# Mutating a minibinder against an ArnR1-like winged helix-turn-helix protein

The target is the ArnR1-like winged helix-turn-helix domain-containing protein from Candidatus Methanomassiliicoccus intestinalis.

Target sequence: MTETYFDRLVKDVLLVINNHPGCCSYTDLLDYAGSKNISEGGLGSVLSHLSLMEFVTVSEKTVYKITAKGTMHLRKCRALPDNQTKLDFLEGL

Starting binder sequence: PSPPTKELVEIARRFQDDIHKIIKIIIRLLRKGKDDPKSPDKKDKDAVDRIEKIVLAVLAILFFADDLLHQIDQQLQ

This is the structural model for those sequences.
Amino acid sequence: MTETYFDRLVKDVLLVINNHPGCCSYTDLLDYAGSKNISEGGLGSVLSHLSLMEFVTVSEKTVYKITAKGTMHLRKCRALPDNQTKLDFLEGL
Amino acid sequence: PSPPTKELVEIARRFQDDIHKIIKIIIRLLRKGKDDPKSPDKKDKDAVDRIEKIVLAVLAILFFADDLLHQIDQQLQ
């Protein structure tokens, strides 16, 4: 609920890469971005974010692979924090 | 849609493309700094971590700017 659209998209792209282990190319990601009506520049920002966080690596410049750090991030997001953790964040104290 | 509006959108897109190029260079430099084993200074690592957080925030802003321009461009079609 407090996630921005960019934050959600970063997670969704990381999921796409995770679900295509060893075979997620830049072209595949462009197709995904098109289906979400996201420009190539917008996708570039997402992929730069994932690279800077070290959630992905690029093999041969065209194939994206998730790292262990990326997998752990997805598990944190999917294993919903208990409602107490989300509530504490929303309360801002 | 007027021709001056389309010209402004194109100028903004070119500016954002240039910003993307600069950001890629900064990311490359940040990754080199992290991978250099001859830089053990905690002060330098803290500075790199702070710069990375700023770059992450800039990437989010750049995404929304790209998204806004994309929407404007679609409405001008």

All structures here are computed, so every effect on binding is a prediction rather than a measurement.

## Leucine in place of Phe64

The binder's Phe64, on helix 2, makes no steady contact with the target. With leucine there, the prediction is essentially unchanged, and the starting design remains the baseline. Leucine finds no lasting partner either, which probably explains the indifference.

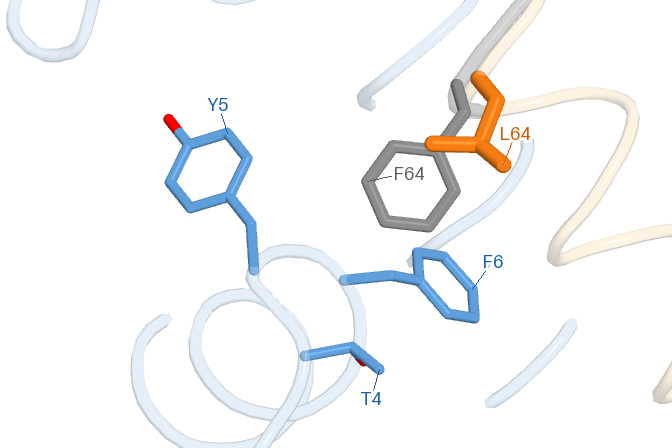
Leucine (orange) replaces the binder's Phe64 (gray), shown with target residues Thr4, Tyr5 and Phe6 (blue). The close-ups each come from a single predicted structure, whose polar contacts are dashed; the description keeps to bonds found in a majority of the models.

## Tyrosine in place of Asp66, asparagine in place of Gln74

On binder helix 2, Asp66 rests against the target's Gly41, and Gln74 hydrogen-bonds to its Asn37. The double mutation comes out far behind in the prediction and is dropped. No reliable bound arrangement emerges. Tyrosine may be too bulky or asparagine too short, but their effects cannot be separated.

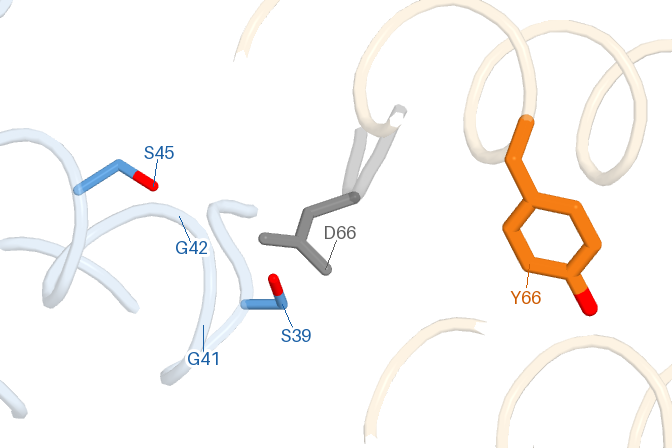
Tyrosine in place of Asp66, overlaid on the baseline pose, with target Ser39, Gly41, Gly42 and Ser45.

## Histidine in place of Arg31

Arg31, on binder helix 1, only grazes the target's Ser51. The modelled interface improves with histidine, and this variant becomes the baseline. His31 hydrogen-bonds to the backbone of target Ser51 and Leu52 and lies against Glu54. Elsewhere, binder His20 picks up target Gly44, and Phe63 picks up Ser45. The compact ring probably places its polar atoms near the backbone more readily than long, flexible arginine does.

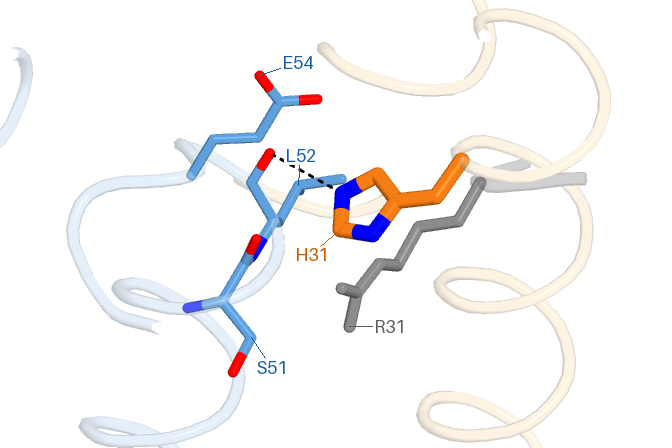
Histidine in place of Arg31, with target Ser51, Leu52 and Glu54.

## Methionine in place of Phe63

Phe63 of binder helix 2 nestles among the target's Tyr5, Phe6, Leu9, Ile38, Gly42, Ser45 and Val46. With methionine, the modelled interface deteriorates sharply, so phenylalanine stays. The variant cannot be placed on the target with confidence. Methionine is also hydrophobic, which suggests that this pocket needs the breadth and rigidity of a ring.

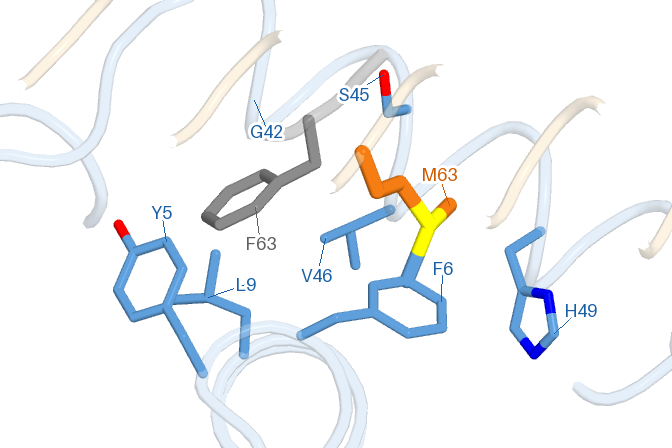
Methionine in place of Phe63, with target residues including Tyr5, Phe6, Leu9 and Val46.

## Phenylalanine in place of Ile27

Ile27, on binder helix 1, touches the target's Ser48 and Leu52. Phenylalanine falls far behind the baseline in the prediction and is discarded. The model gives no dependable complex, perhaps because the ring is too large for the space between the helices.

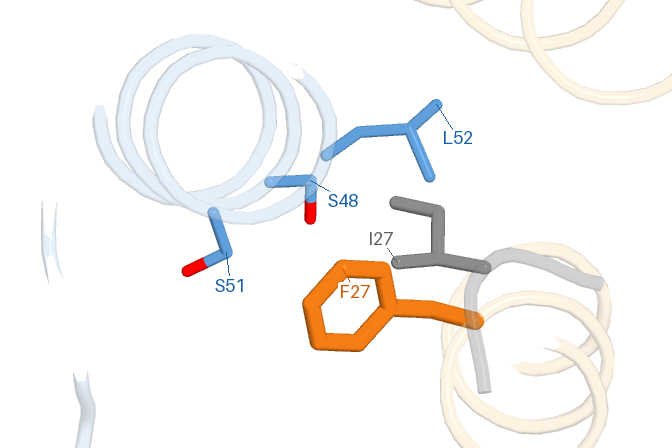
Phenylalanine in place of Ile27, with target Ser48, Ser51 and Leu52.

## Phenylalanine in place of Leu62

Leu62 of binder helix 2 just brushes the target's Ser45. The modelled interface deteriorates with this mutation, and leucine is kept. The ring makes the same marginal contact. Binder His20 loses a hydrogen bond to the backbone of target Gly41, while His31 trades contact with Glu54 for Ser51. The extra bulk seems to disturb other contacts without adding its own.

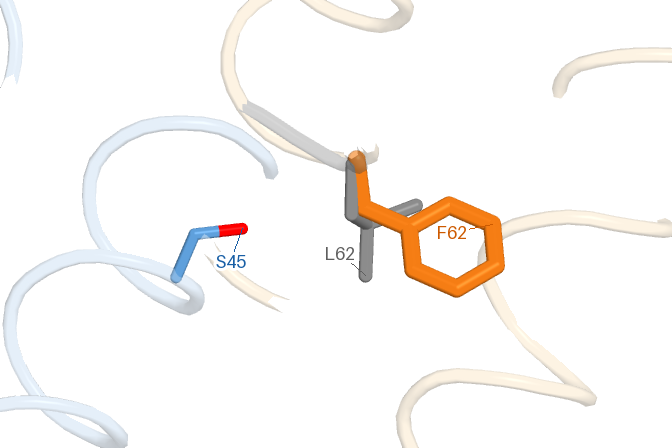
Phenylalanine in place of Leu62, with target Ser45.

## Isoleucine in place of Leu59

Leu59, on binder helix 2, lies against the target's Ser48 and His49. Isoleucine comes out ahead in the prediction and joins the baseline. It keeps both contacts and adds target Phe6 and Ser45. Binder Phe63 gains a backbone hydrogen bond to Ser45, although binder Glu52 loses touch with target Leu52. Leucine and isoleucine are the same size, so the gain probably comes from where the side chain branches.

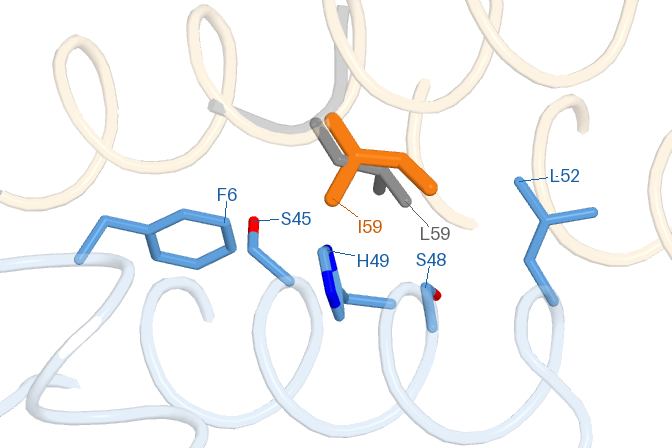
Isoleucine in place of Leu59, with target Phe6, Ser45, Ser48, His49 and Leu52.

## Isoleucine in place of Val55, tyrosine in place of Ile59

On binder helix 2, Val55 meets target Leu52, while Ile59 spans Phe6, Ser45, Ser48 and His49. Together the mutations make the modelled interface deteriorate greatly, and neither is retained. The binder's placement becomes uncertain. Crowding by tyrosine is plausible, though neither mutation is tested alone.

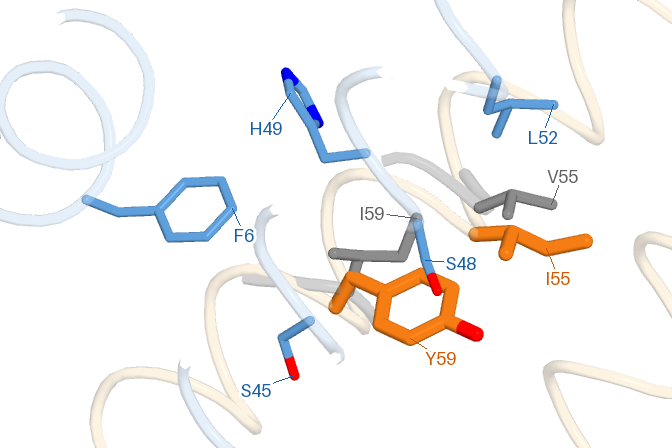
Tyrosine in place of Ile59 and isoleucine in place of Val55, with target Phe6, Ser45, Ser48, His49 and Leu52.

## Phenylalanine in place of Leu30 and Leu56, alanine in place of His31, threonine in place of Val55

All four binder residues meet the target's Leu52, Leu30 only faintly. His31 also supplies its hydrogen bonds and touches target Glu54, while Leu56 reaches His49 and Met53. This variant lands far behind in the prediction, and the baseline stands. No trustworthy complex is available to inspect. Removing hydrogen bonds while adding two rings around one leucine could be responsible, but no single mutation can be blamed.

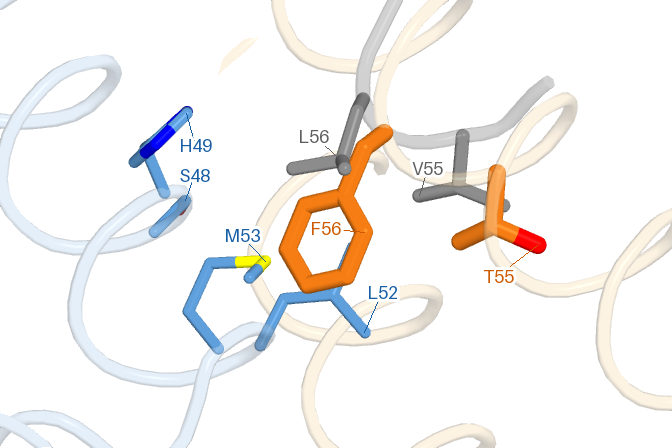
Phenylalanine in place of Leu56 and threonine in place of Val55, overlaid on the baseline pose, with target Ser48, His49, Leu52 and Met53.

## Tyrosine in place of Ile27

The binder's Ile27 still sits against target Ser48 and Leu52. With tyrosine, the modelled interface deteriorates severely, and isoleucine remains. Tyr27 touches target Ser51 and Leu52 and hydrogen-bonds to the Ser51 backbone, and binder Asp66 gains bonds to target Ser39 and Gly42. However, His20 and His31 lose their bonds to the target backbone at Gly41 and Leu52, respectively. As with phenylalanine, a large ring may displace helix 1, a cost that new hydrogen bonds need not repay.

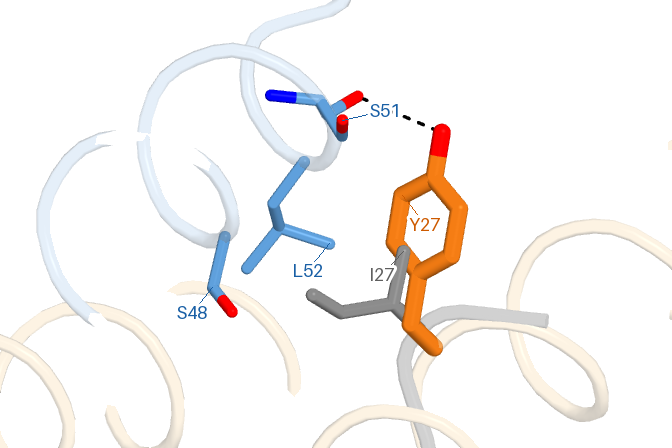
Tyrosine in place of Ile27, with target Ser48, Ser51 and Leu52.

## Tyrosine in place of Leu56

Leu56 of binder helix 2 contacts the target's His49, Leu52 and Met53. The prediction puts tyrosine far behind, so it is set aside. Tyr56 keeps His49 and hydrogen-bonds to target Asp7 but leaves Leu52 and Met53, and binder His20 no longer rests on target Gly41. One polar bond appears to be a poor exchange for that hydrophobic packing.

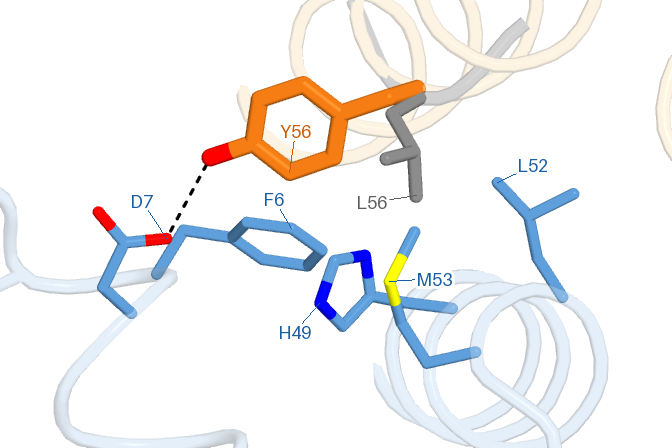
Tyrosine in place of Leu56, with target Phe6, Asp7, His49, Leu52 and Met53.

## Glutamate in place of Pro4, arginine in place of Ala60

Pro4, on binder helix 1, has no steady target partner, while Ala60 on helix 2 touches target Phe6. The modelled interface improves, and both mutations enter the baseline. Arg60 keeps Phe6 and forms a salt bridge with target Asp7, whereas Glu4 makes no lasting contact. Binder Phe63 gains target Val46 and Asp66 bonds to Ser45, while His31 lets go of Leu52 and Ile59 of Phe6. The salt bridge is a likely contributor, though arginine is not tested alone.

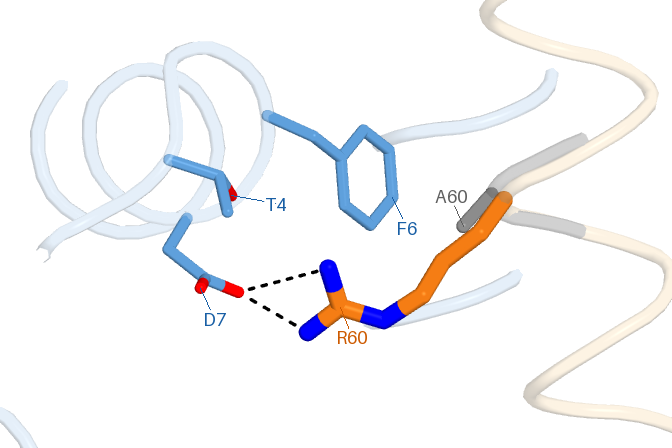
Arginine in place of Ala60, with target Thr4, Phe6 and Asp7.

## Isoleucine in place of Ala12, serine in place of Asp17 and Asp18, threonine in place of Val55

Of these binder residues, only Val55 steadily touches the target, at Leu52; the others are on helix 1. The variant comes out ahead in the prediction, and all four mutations are carried forward. Thr55 still meets Leu52, and the other three gain no partners. Binder Leu56 loses target His49, and Asp66 loses its bond to Ser45. The contacts do not explain the improvement.

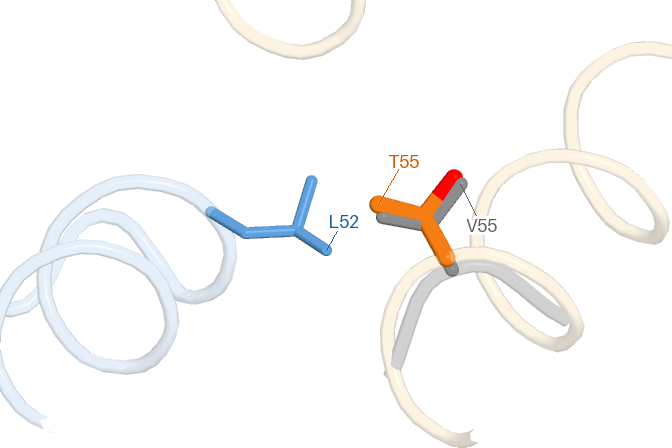
Threonine in place of Val55, with target Leu52.

## Arginine in place of Lys34

Lys34, on binder helix 1, forms a salt bridge with the target's Glu54. Arginine finishes about level in the prediction, leaving the baseline as it is. Arg34 has no steady target contact, while binder Glu52 regains target Leu52. The bridge may contribute little, or the regained contact may offset its loss.

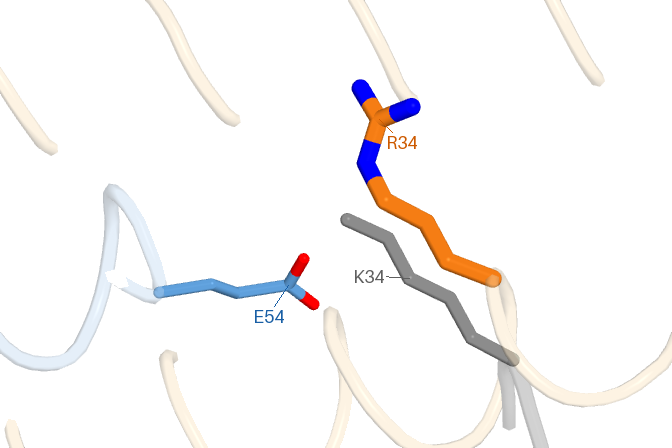
Arginine in place of Lys34, with target Glu54.

## Isoleucine in place of His20, phenylalanine in place of Leu62

His20 of binder helix 1 lies over target Gly41, Gly44 and Ser45 and hydrogen-bonds to the Gly41 backbone; Leu62 hardly reaches Ser45. Here the modelled interface deteriorates steeply, and the pair is dropped. The binder finds no convincing position. Glycines leave backbone accessible, and isoleucine's side chain cannot hydrogen-bond to it. That may matter, but Phe62 was already unfavorable alone in an earlier baseline.

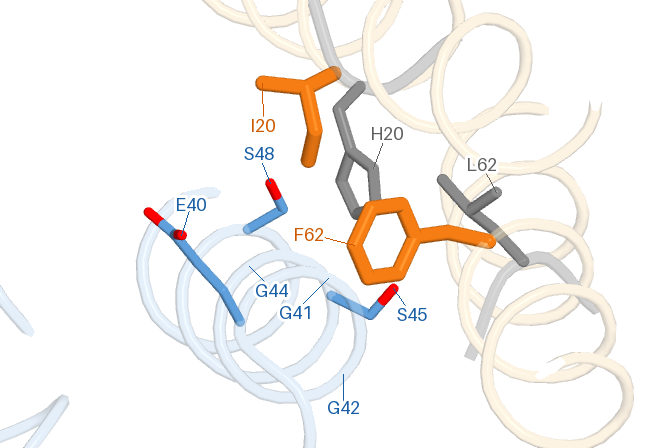
Isoleucine in place of His20 and phenylalanine in place of Leu62, overlaid on the baseline pose, with target residues including Gly41, Gly44 and Ser45.

## Valine in place of Ile27

The binder's Ile27 now contacts target Ser48, Ser51 and Leu52. The prediction scarcely moves with valine, and the baseline keeps isoleucine. Val27 loses Ser48 but holds the other two, while binder His31 and Glu52 gain packing against target Ser51 and Leu52, respectively. This site appears to tolerate a smaller branched side chain much better than an aromatic one.

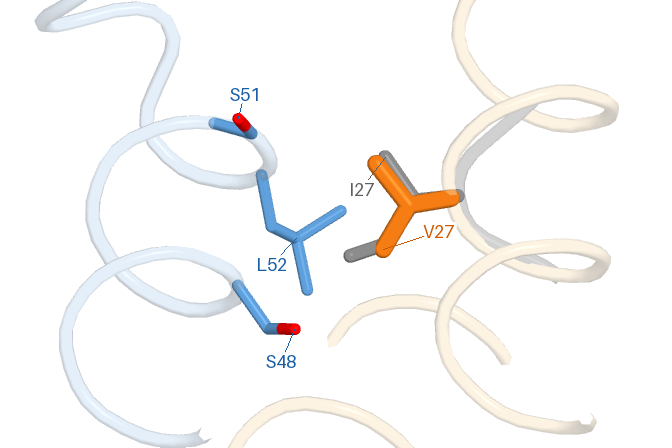
Valine in place of Ile27, with target Ser48, Ser51 and Leu52.

## The final design

The best design is the last baseline, which comes out far ahead of the start in the prediction and has a confidently modelled interface. Its new residues are Glu4, Ile12, Ser17, Ser18, His31, Thr55, Ile59 and Arg60.

Final sequence: PSPETKELVEIIRRFQSSIHKIIKIIIRLLHKGKDDPKSPDKKDKDAVDRIEKITLAVIRILFFADDLLHQIDQQLQ

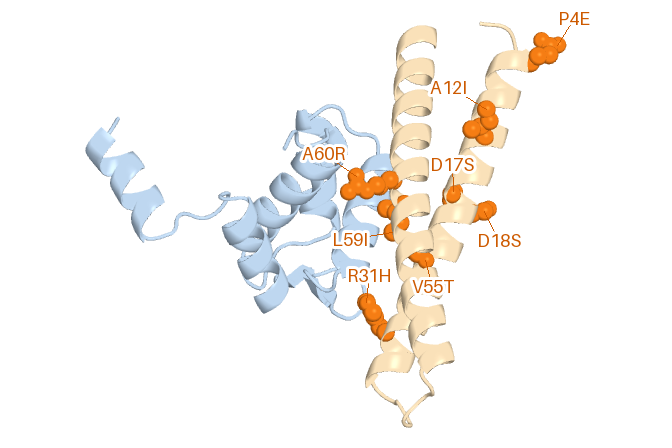
The final complex, with the target pale blue, the binder pale orange and the side chains changed from the start as orange spheres.

## What this target wants from a binder

The predictions favor a closely fitted hydrophobic center. The binder's Phe63 supplies a ring beside target Tyr5, Phe6, Leu9 and Val46. Aliphatic Ile59, Leu56 and Ile27 (or valine at 27) cover the target helix from Ser45 to Met53.

Around that center, the favored designs use polar side chains. His31 and His20 hydrogen-bond to the target backbone, and Arg60 pairs with target Asp7, though only His31 is tested in isolation. His70 and Gln74 bond to target Asn37, while the salt bridge from Lys34 appears dispensable.

The predictions argue against aromatic rings at binder position 27, tyrosine at 56, phenylalanine at 62 and methionine at 63. Tyrosine at 59 or 66 and isoleucine at 20 are also suspect, although that evidence comes only from combined mutations.